Designing a nanobody against a Streptomyces NTF2 family protein

A lone aspartate, the only acidic residue in the site, sat in a target loop among mostly hydrophobic neighbors. The target was a nuclear transport factor 2 family protein from Streptomyces, and the binder was a 125-residue nanobody. Every structure and binding outcome here was computed from predicted complexes rather than measured.

Target sequence: MTLDFSSVIDLPPMTVPLDEYVQVLGQAFAPFSATHHTITGHVIEIDGDRATLHAHVRAEHWVPTERAGGGPDRWLVIGFYDNEAIRTPQGWRLSSVKLTATHQENAHLPGPAPVT

Starting nanobody: QVQLQESGGGLVQAGGSLRLSCAASGRTISDYGIGWFRQAPGKEREFVATIGSWVPITYYTDSVKGRFTISRDNAKNTVYLQMNSLKPDDTAVYYCAARRGIFGVFYREEKADYWGQGTQVTVSS

Here is the predicted structure of the unmutated complex.
Amino acid sequence: MTLDFSSVIDLPPMTVPLDEYVQVLGQAFAPFSATHHTITGHVIEIDGDRATLHAHVRAEHWVPTERAGGGPDRWLVIGFYDNEAIRTPQGWRLSSVKLTATHQENAHLPGPAPVT
Amino acid sequence: QVQLQESGGGLVQAGGSLRLSCAASGRTISDYGIGWFRQAPGKEREFVATIGSWVPITYYTDSVKGRFTISRDNAKNTVYLQMNSLKPDDTAVYYCAARRGIFGVFYREEKADYWGQGTQVTVSS
Repeated sequence: MTLDFSSVIDLPPMTVPLDEYVQVLGQAFAPFSATHHTITGHVIEIDGDRATLHAHVRAEHWVPTERAGGGPDRWLVIGFYDNEAIRTPQGWRLSSVKLTATHQENAHLPGPAPVT
Repeated sequence: QVQLQESGGGLVQAGGSLRLSCAASGRTISDYGIGWFRQAPGKEREFVATIGSWVPITYYTDSVKGRFTISRDNAKNTVYLQMNSLKPDDTAVYYCAARRGIFGVFYREEKADYWGQGTQVTVSS
């Protein structure tokens, strides 16, 4: 499956097996003390064995208090997913995930807020 | 702010190995992602490898995949670049750079917040 998180992570789009994606995702969320991701406004278009999904995301991540350095402890990402899926004999499977971040708060975490 | 110092460069024969170190002072390296870049004479500086801050995300340019390994030792406040099977085309000044953020990985040099001074690697045939 193709992953494009280049709007929040400075890496080019890449292709990985689904099981590796799930493992990396679990590791990426392990350092946070809490997370809450809200996905809304789904628009799904199906054309035979292919589908596209557009949705809005509000993703909140909290760091442990000791890692916040006395500043805000929540990293916020607001944006869109533009995903693709394919129909297989075992059902629908994601083939592409793209996040477009339109707004972020505290993207400097971990560590203290930048000195102005 | 963090200060970065590269070390471990030198002269090596083709097929040999070197380990570069990027040591941080002033701040803990655990809060930064690290990127390695290199600049050969007469060429633009190019991305080599990056490692994340909080998460073990790594990424390599295609020409070094399978030969170079980036790693982090937060207890020593240092990031390493293990370079195996070195080729003459790997000859360059190698720079480490740091980026703030939860992931901290980067492949575009303009995303770097801090730079080291560089260490020379020369691979002879």

Numbering runs sequentially along each chain and follows no antibody scheme. In the starting model, the nanobody's CDR3 loop lay against the target's Asp10 and reached its Trp75 and Leu109. CDR2 covered the target's Pro31, Val63 and Pro64, while CDR1 formed a salt bridge with the target's Arg67. All mutations were in the nanobody, and each mutant was compared with the parent sequence, meaning the best design up to that point.

The Tyr59→Phe, Phe103→Thr and Lys111→Tyr mutant looked like a better binder than the parent sequence in the predictions. In CDR2, Phe59 kept the target's Leu11 and Pro12 and added Met14, a greasy surface that plausibly suited a ring without a hydroxyl. In CDR3, the smaller Thr103 gave up the target's Ala28 but still met Ile9 and Trp75, and Tyr111 lay against Asp10 as the lysine had. The binder's Ile102 also gained a backbone hydrogen bond with the target's Ala107. No mutation could be credited alone, and all three were carried forward.

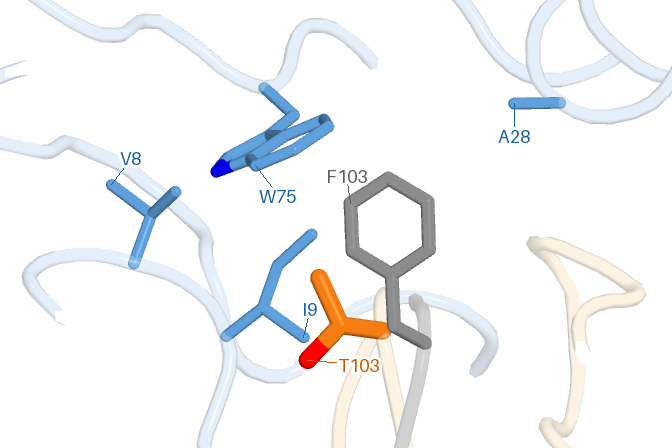
Phe103→Thr beside the target's Val8, Ile9, Ala28 and Trp75, with the old side chain gray, the new one orange and target residues blue. Each close-up shows one of several predicted models, with close polar atoms joined by dashes; a bond that most other predictions lack is treated as absent in the text.

For Val55→Thr, Tyr107→Phe and Arg108→Gly, the short version was a prediction of much worse binding. The binder's Tyr107 and Arg108 had held the target's Asp10 through backbone hydrogen bonds and a salt bridge. Phe107 instead lay on the target's Pro12 and Met14, Gly108 made no lasting contact, and Thr55 lost the target's Phe32. The whole nanobody shifted, perhaps because its hold on Asp10 had weakened.

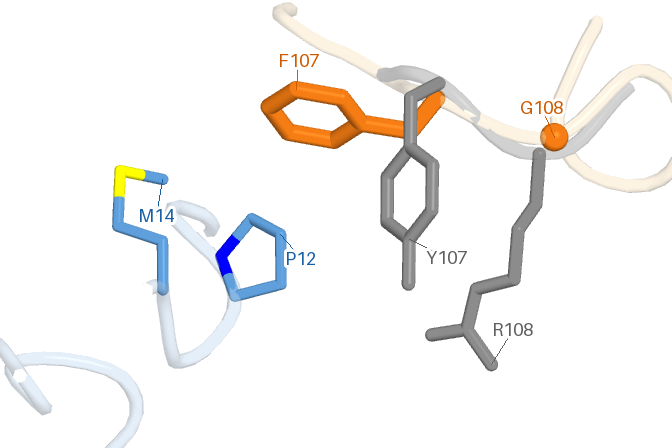
Tyr107→Phe and Arg108→Gly near the target's Pro12 and Met14, with the two binders superimposed.

Modeling suggested that, upon Thr50→Asn, Trp54→Ile and Tyr107→Leu, the binder lost much of its affinity. No reliable binding position emerged, so the new contacts were unknown. In the parent, Thr50 had only grazed the target's Leu11, but Trp54 had covered its hydrophobic patch of Pro31, Phe32, Val63, Pro64 and Pro110, and Tyr107 had lain along Asp10, Leu11 and Pro12. Shrinking both aromatic residues at once may have cost too much packing.

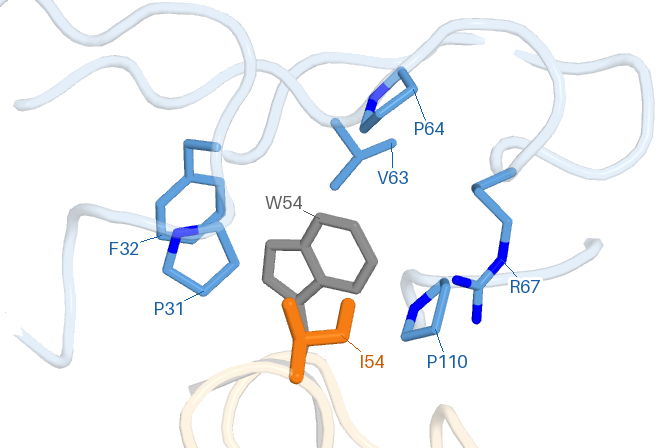
Trp54→Ile overlaid on the parent complex, near the target's Pro31, Phe32, Val63 and Pro64.

With Trp54→Asn, Val105→Lys and Phe106→Tyr, the binder appeared in the model to bind far less tightly. It too could not be placed with confidence. Polar asparagine replaced the ring on the target's hydrophobic patch, and charged lysine replaced a valine that had touched the target's Leu11. Either could have been costly, since burying polar groups without partners is unfavorable. Phe106 had rested on the target's Asp10, and the effect of adding a hydroxyl was unclear.

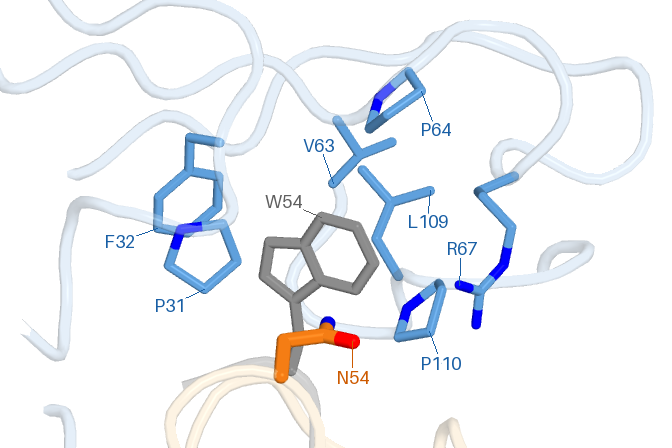
Trp54→Asn overlaid on the parent complex, near the target's Pro31, Val63, Arg67 and Pro110.

Predicted binding with Pro56→Ser, Ile102→Arg and Phe106→Leu worsened sharply, and the model gave no dependable arrangement. The binder's Ile102 had nestled among the target's Phe32, Trp75, Ala107 and Leu109, where a long, charged arginine was probably a poor fit. The mutant also lacked the proline that had met the target's Gln27 and Pro31, and the ring that had lain on Asp10.

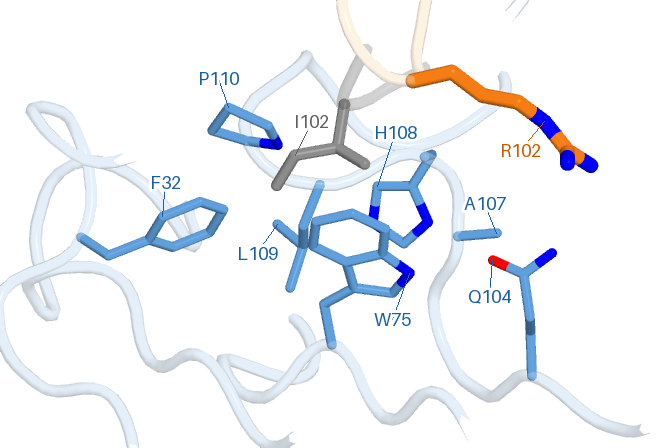
Ile102→Arg among the target's Phe32, Trp75, Ala107 and Leu109.

The Thr103→Trp and Phe106→Asn mutant looked like a worse binder than the parent in the model. Trp103 reached more of the target than threonine had, adding Ala28, Phe32 and Pro110. However, the nanobody moved, its Trp54 lost the target's Phe32, Val63 and Pro64, and Asn106 scarcely reached Asp10. The bulky ring may have won its contacts at the expense of others.

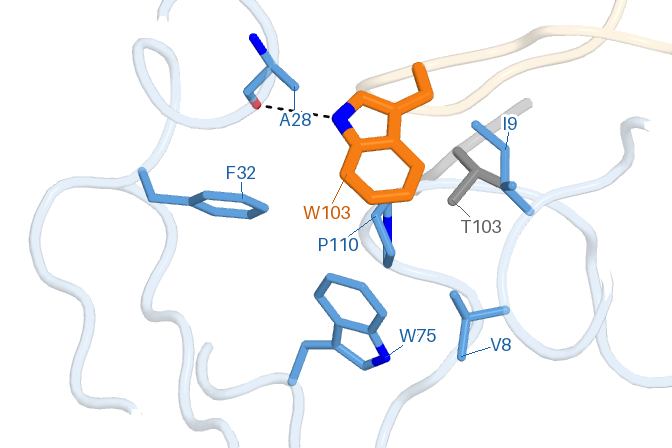
Thr103→Trp among the target's Ile9, Ala28, Phe32, Trp75 and Pro110.

For Ile34→Val and Trp54→Phe, the prediction was likely better binding. Position 34 in CDR1 had no stable contact with the target before or after. Phe54 touched the same target residues as tryptophan, and the backbone of the binder's Ser30 gained a hydrogen bond to the target's Arg67. A smaller ring may have fitted the patch more comfortably, though an indirect effect of Val34 was also possible. Both mutations entered the parent sequence.

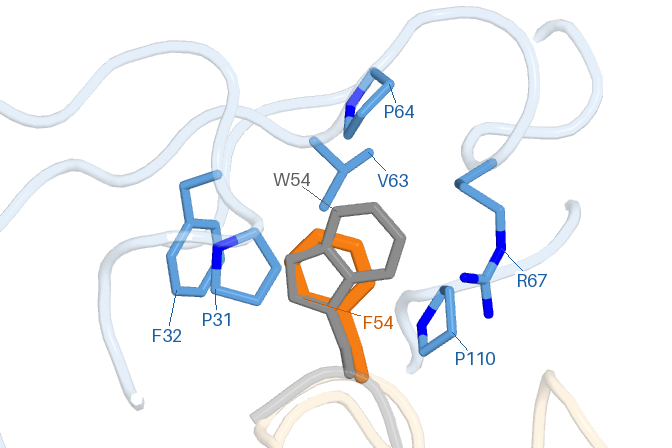
Trp54→Phe against the target's Pro31, Phe32, Val63, Pro64, Arg67 and Pro110.

Modeling suggested that Phe54→Leu and Ile102→Thr cost the binder a great deal of affinity. The nanobody settled differently, with Leu54 retaining only the target's Pro31. Thr102 left the target's Phe32, Trp75, Ala107 and Leu109 for Pro31 and Pro110. It formed hydrogen bonds to the backbone of Pro110, but these apparently did not make up for the lost hydrophobic packing.

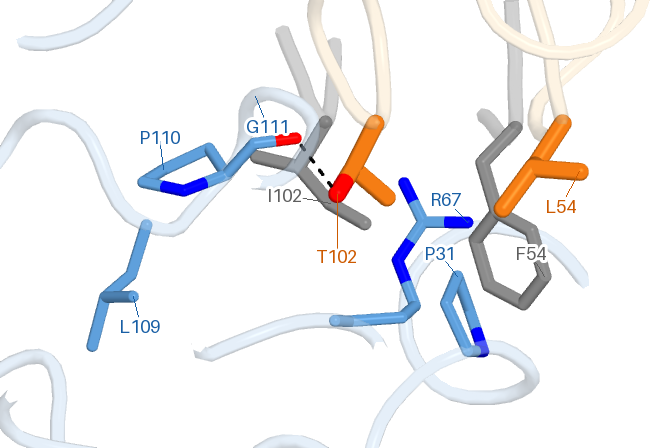
Ile102→Thr and Phe54→Leu near the target's Pro31, Leu109 and Pro110, with the two binders superimposed.

With Phe54→Ile and Tyr111→Leu, the binder was predicted to bind about as tightly as before. Ile54 kept the target's Pro31, Val63 and Pro110 while losing Phe32, Pro64 and Arg67, and Leu111 still touched Asp10. Neither position strictly required a ring, then, and the earlier loss with Ile54 probably owed something to the accompanying mutations. The parent stayed unchanged.

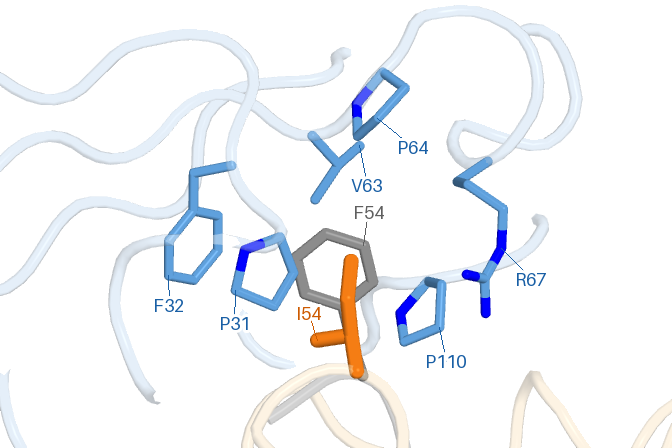
Phe54→Ile near the target's Pro31, Phe32, Val63 and Pro110.

Computed binding with Phe54→Leu, Phe106→Tyr and Tyr111→Phe fell steeply. Leu54 reached only the target's Pro31 and Pro110. Phe111 stayed on the target's Asp10, but Tyr106 barely met it, and the binder's Tyr107 lost its backbone-to-backbone hydrogen bond there. Leucine branches farther from the backbone than isoleucine and may have fitted the patch less well, but the loosening around Asp10 could equally have been responsible.

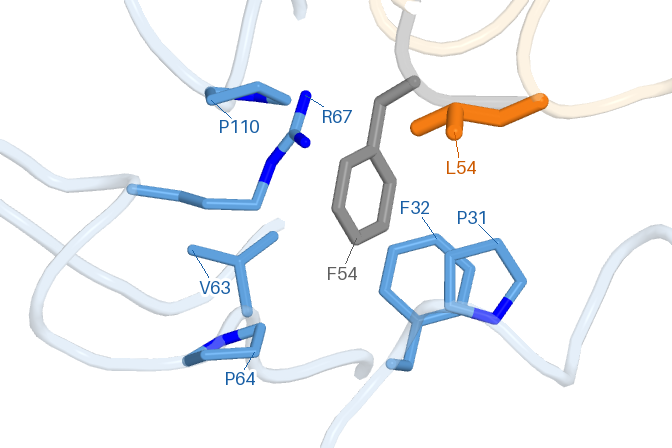
Phe54→Leu near the target's Pro31, Val63, Pro64 and Pro110.

The Thr28→Ser and Val105→Ala mutant was predicted to be a better binder than the parent. Position 28 in CDR1 had no persistent target contact in either form. Valine at 105 had touched the target's Leu11, whereas alanine touched Ile9. The binder's Thr103 and Arg100 gained hydrogen bonds to the backbone of the target's Val8 and His108, respectively, suggesting that the smaller side chain let CDR3 seat more closely. Both mutations were kept.

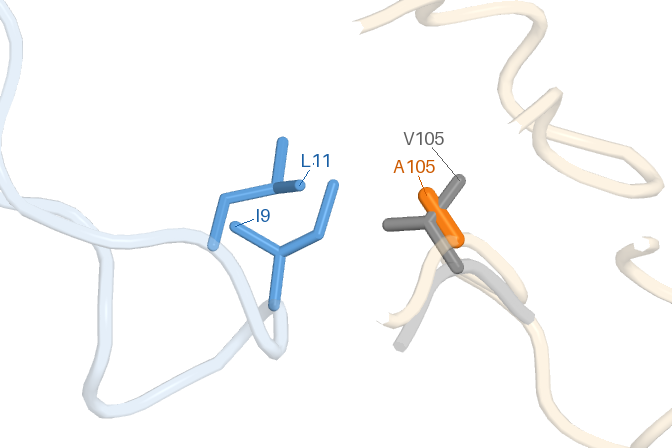
Val105→Ala beside the target's Ile9 and Leu11.

For Arg27→Ile, Phe106→Asn and Tyr107→His, the likely result was much worse binding. The binder's position 27 made no regular target contact either way. His107 made a new hydrogen bond to the target's Asp10 but lost the backbone-to-backbone bond and the packing on Leu11, while Asn106 hardly touched Asp10. An added polar partner for the aspartate did not seem to replace the two larger rings.

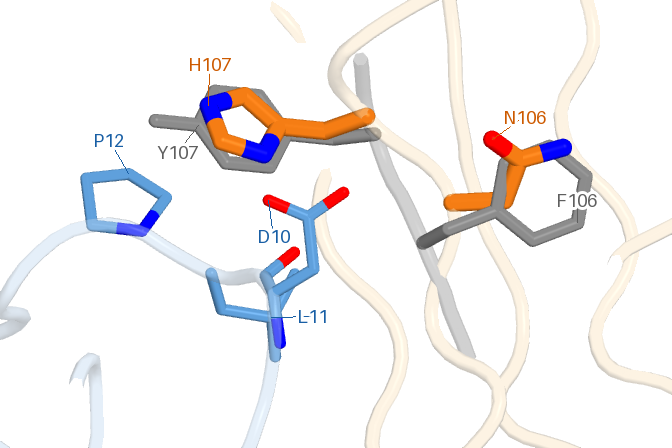
Tyr107→His and Phe106→Asn beside the target's Asp10, Leu11 and Pro12.

Modeling suggested a large loss of affinity upon Arg27→His, Phe54→Asn and Gly101→Phe, and yielded no trustworthy complex. The binder's Arg27 had not engaged the target, but asparagine again put a polar group at the hydrophobic patch. Gly101 had skimmed the target's loop from Ala107 to Pro110, where there may have been no room for a phenyl ring.

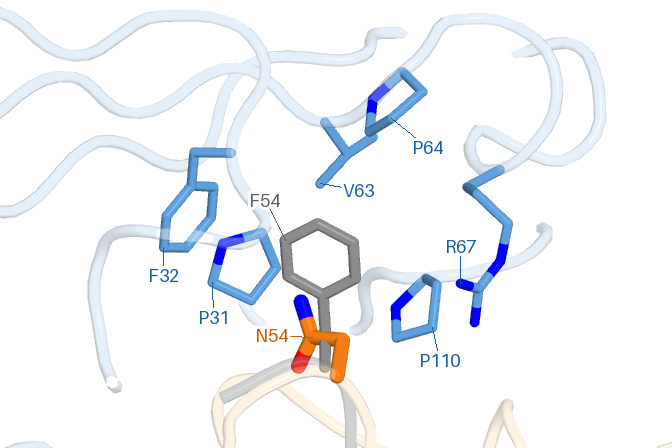
Phe54→Asn overlaid on the parent complex, near the target's Pro31, Phe32, Val63 and Pro64.

With Ser53→Lys and Phe59→Gln, the binder was expected to bind far less tightly, and its placement was uncertain. Ser53 had just brushed the target's Pro110, so a long, charged lysine may have crowded that spot. Glutamine removed the ring that had covered the target's Leu11, Pro12 and Met14, a surface with little to offer an amide side chain.

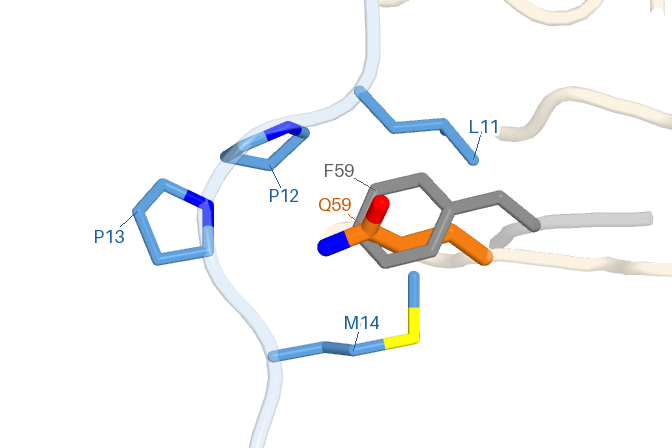
Phe59→Gln beside the target's Leu11, Pro12, Pro13 and Met14.

Modeled binding with Arg27→Leu, Arg100→Ile and Phe106→Ser worsened greatly. The binder's Arg100 had hydrogen-bonded to the backbone of the target's His108, Pro110 and Pro112. Isoleucine has no side-chain donor for such carbonyls, and it made no lasting contact. Ser106 gained a hydrogen bond to the target's Asp10 without rescuing the mutant, and Leu27 remained outside the interface.

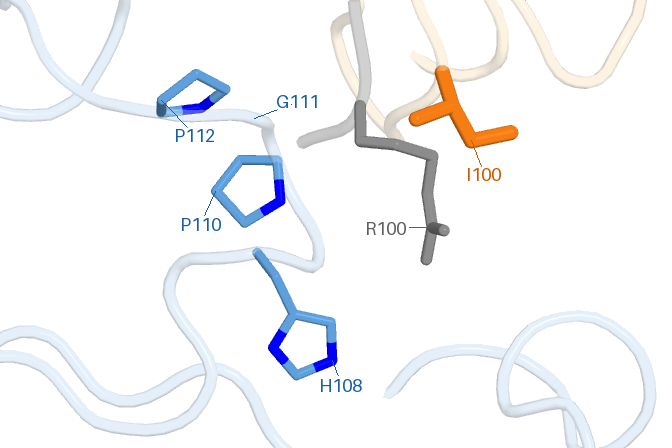
Arg100→Ile near the target's His108, Pro110, Gly111 and Pro112.

The Asp31→Ile and Arg100→Leu mutant looked like a far worse binder in the predictions. Ile31 touched the target's Pro112 but could not keep the salt bridge with Arg67, and the binder's Ser30 lost its bond to that arginine too. Leu100 lost the hydrogen bonds to the target's backbone. Both sites probably needed polar partners that hydrocarbon side chains could not supply.

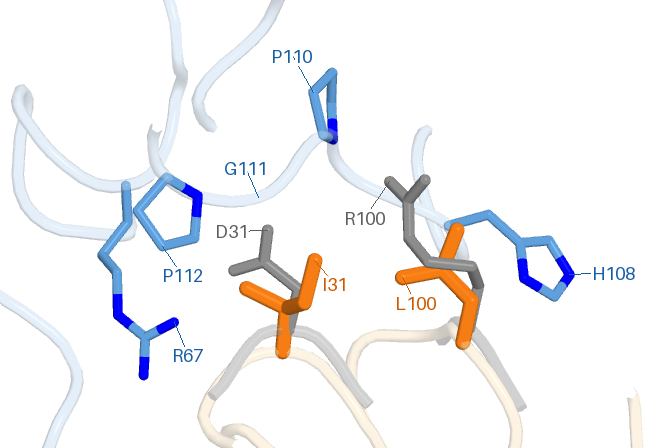
Arg100→Leu and Asp31→Ile near the target's Arg67, His108, Pro110 and Pro112.

For Arg100→Glu, Ile102→Pro and Ala105→Val, the prediction was much weaker binding. Glu100, a poor partner for carbonyl oxygens, lost hold of the target. Pro102 still touched the target's Trp75, Ala107 and Leu109, but lost Phe32 and the backbone hydrogen bonds, as might be expected of a residue with no backbone NH. Val105 returned to the target's Leu11, and the binder's Thr103 lost its bond to the target's Val8.

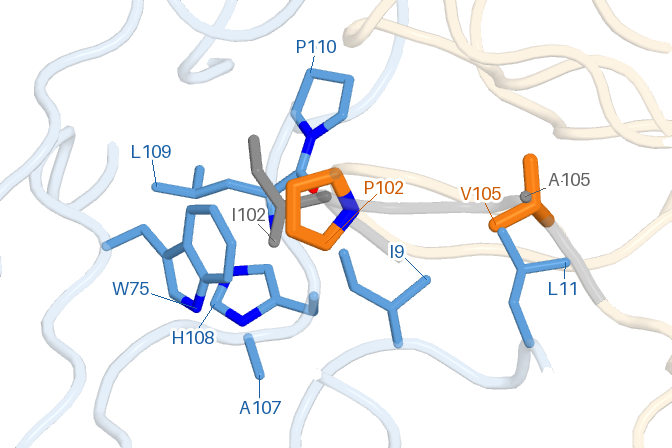
Ile102→Pro and Ala105→Val near the target's Ile9, Leu11, Trp75 and Leu109.

The best design overall carried Thr28→Ser, Ile34→Val, Trp54→Phe, Tyr59→Phe, Phe103→Thr, Val105→Ala and Lys111→Tyr. It was predicted to bind far better than the starting nanobody, with a confidently modeled interface.

Final nanobody: QVQLQESGGGLVQAGGSLRLSCAASGRSISDYGVGWFRQAPGKEREFVATIGSFVPITFYTDSVKGRFTISRDNAKNTVYLQMNSLKPDDTAVYYCAARRGITGAFYREEYADYWGQGTQVTVSS

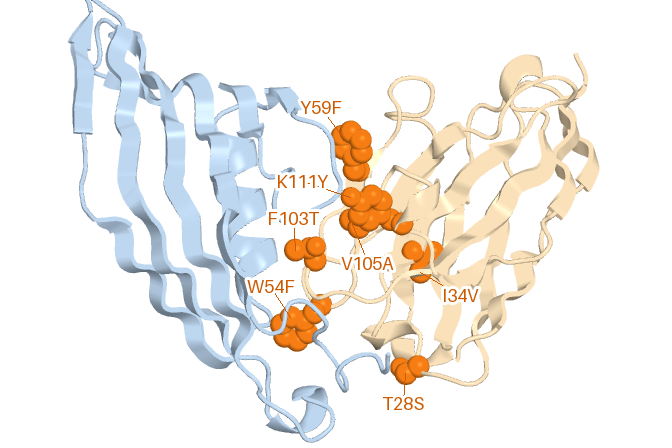
The final complex, with the target pale blue, the binder pale orange and side chains that differ from the start shown as orange spheres.

Because mutations always came in groups, the preferences at single positions remained inferences. The predictions favored a binder that surrounded the target's Asp10 with Phe106, Tyr107 and Arg108, combining packing, backbone hydrogen bonds and a salt bridge. They also favored Arg100 facing the backbone of the target's His108 to Pro112 loop, and Asp31 facing its Arg67.

On the target's hydrophobic surfaces, the predictions favored Ile102 against Phe32, Trp75 and Leu109, Phe59 over Leu11, Pro12 and Met14, and Phe54 on the patch around Pro31, where isoleucine could also serve. Small side chains, Thr103 and Ala105, suited the approach to the target's Ile9. The modeled results argued against leucine or asparagine at binder position 54, polar replacements at 59 or 102, proline at 102, added bulk at 53, 101 or 103, and giving up Arg100 or the residues clasping the target's Asp10.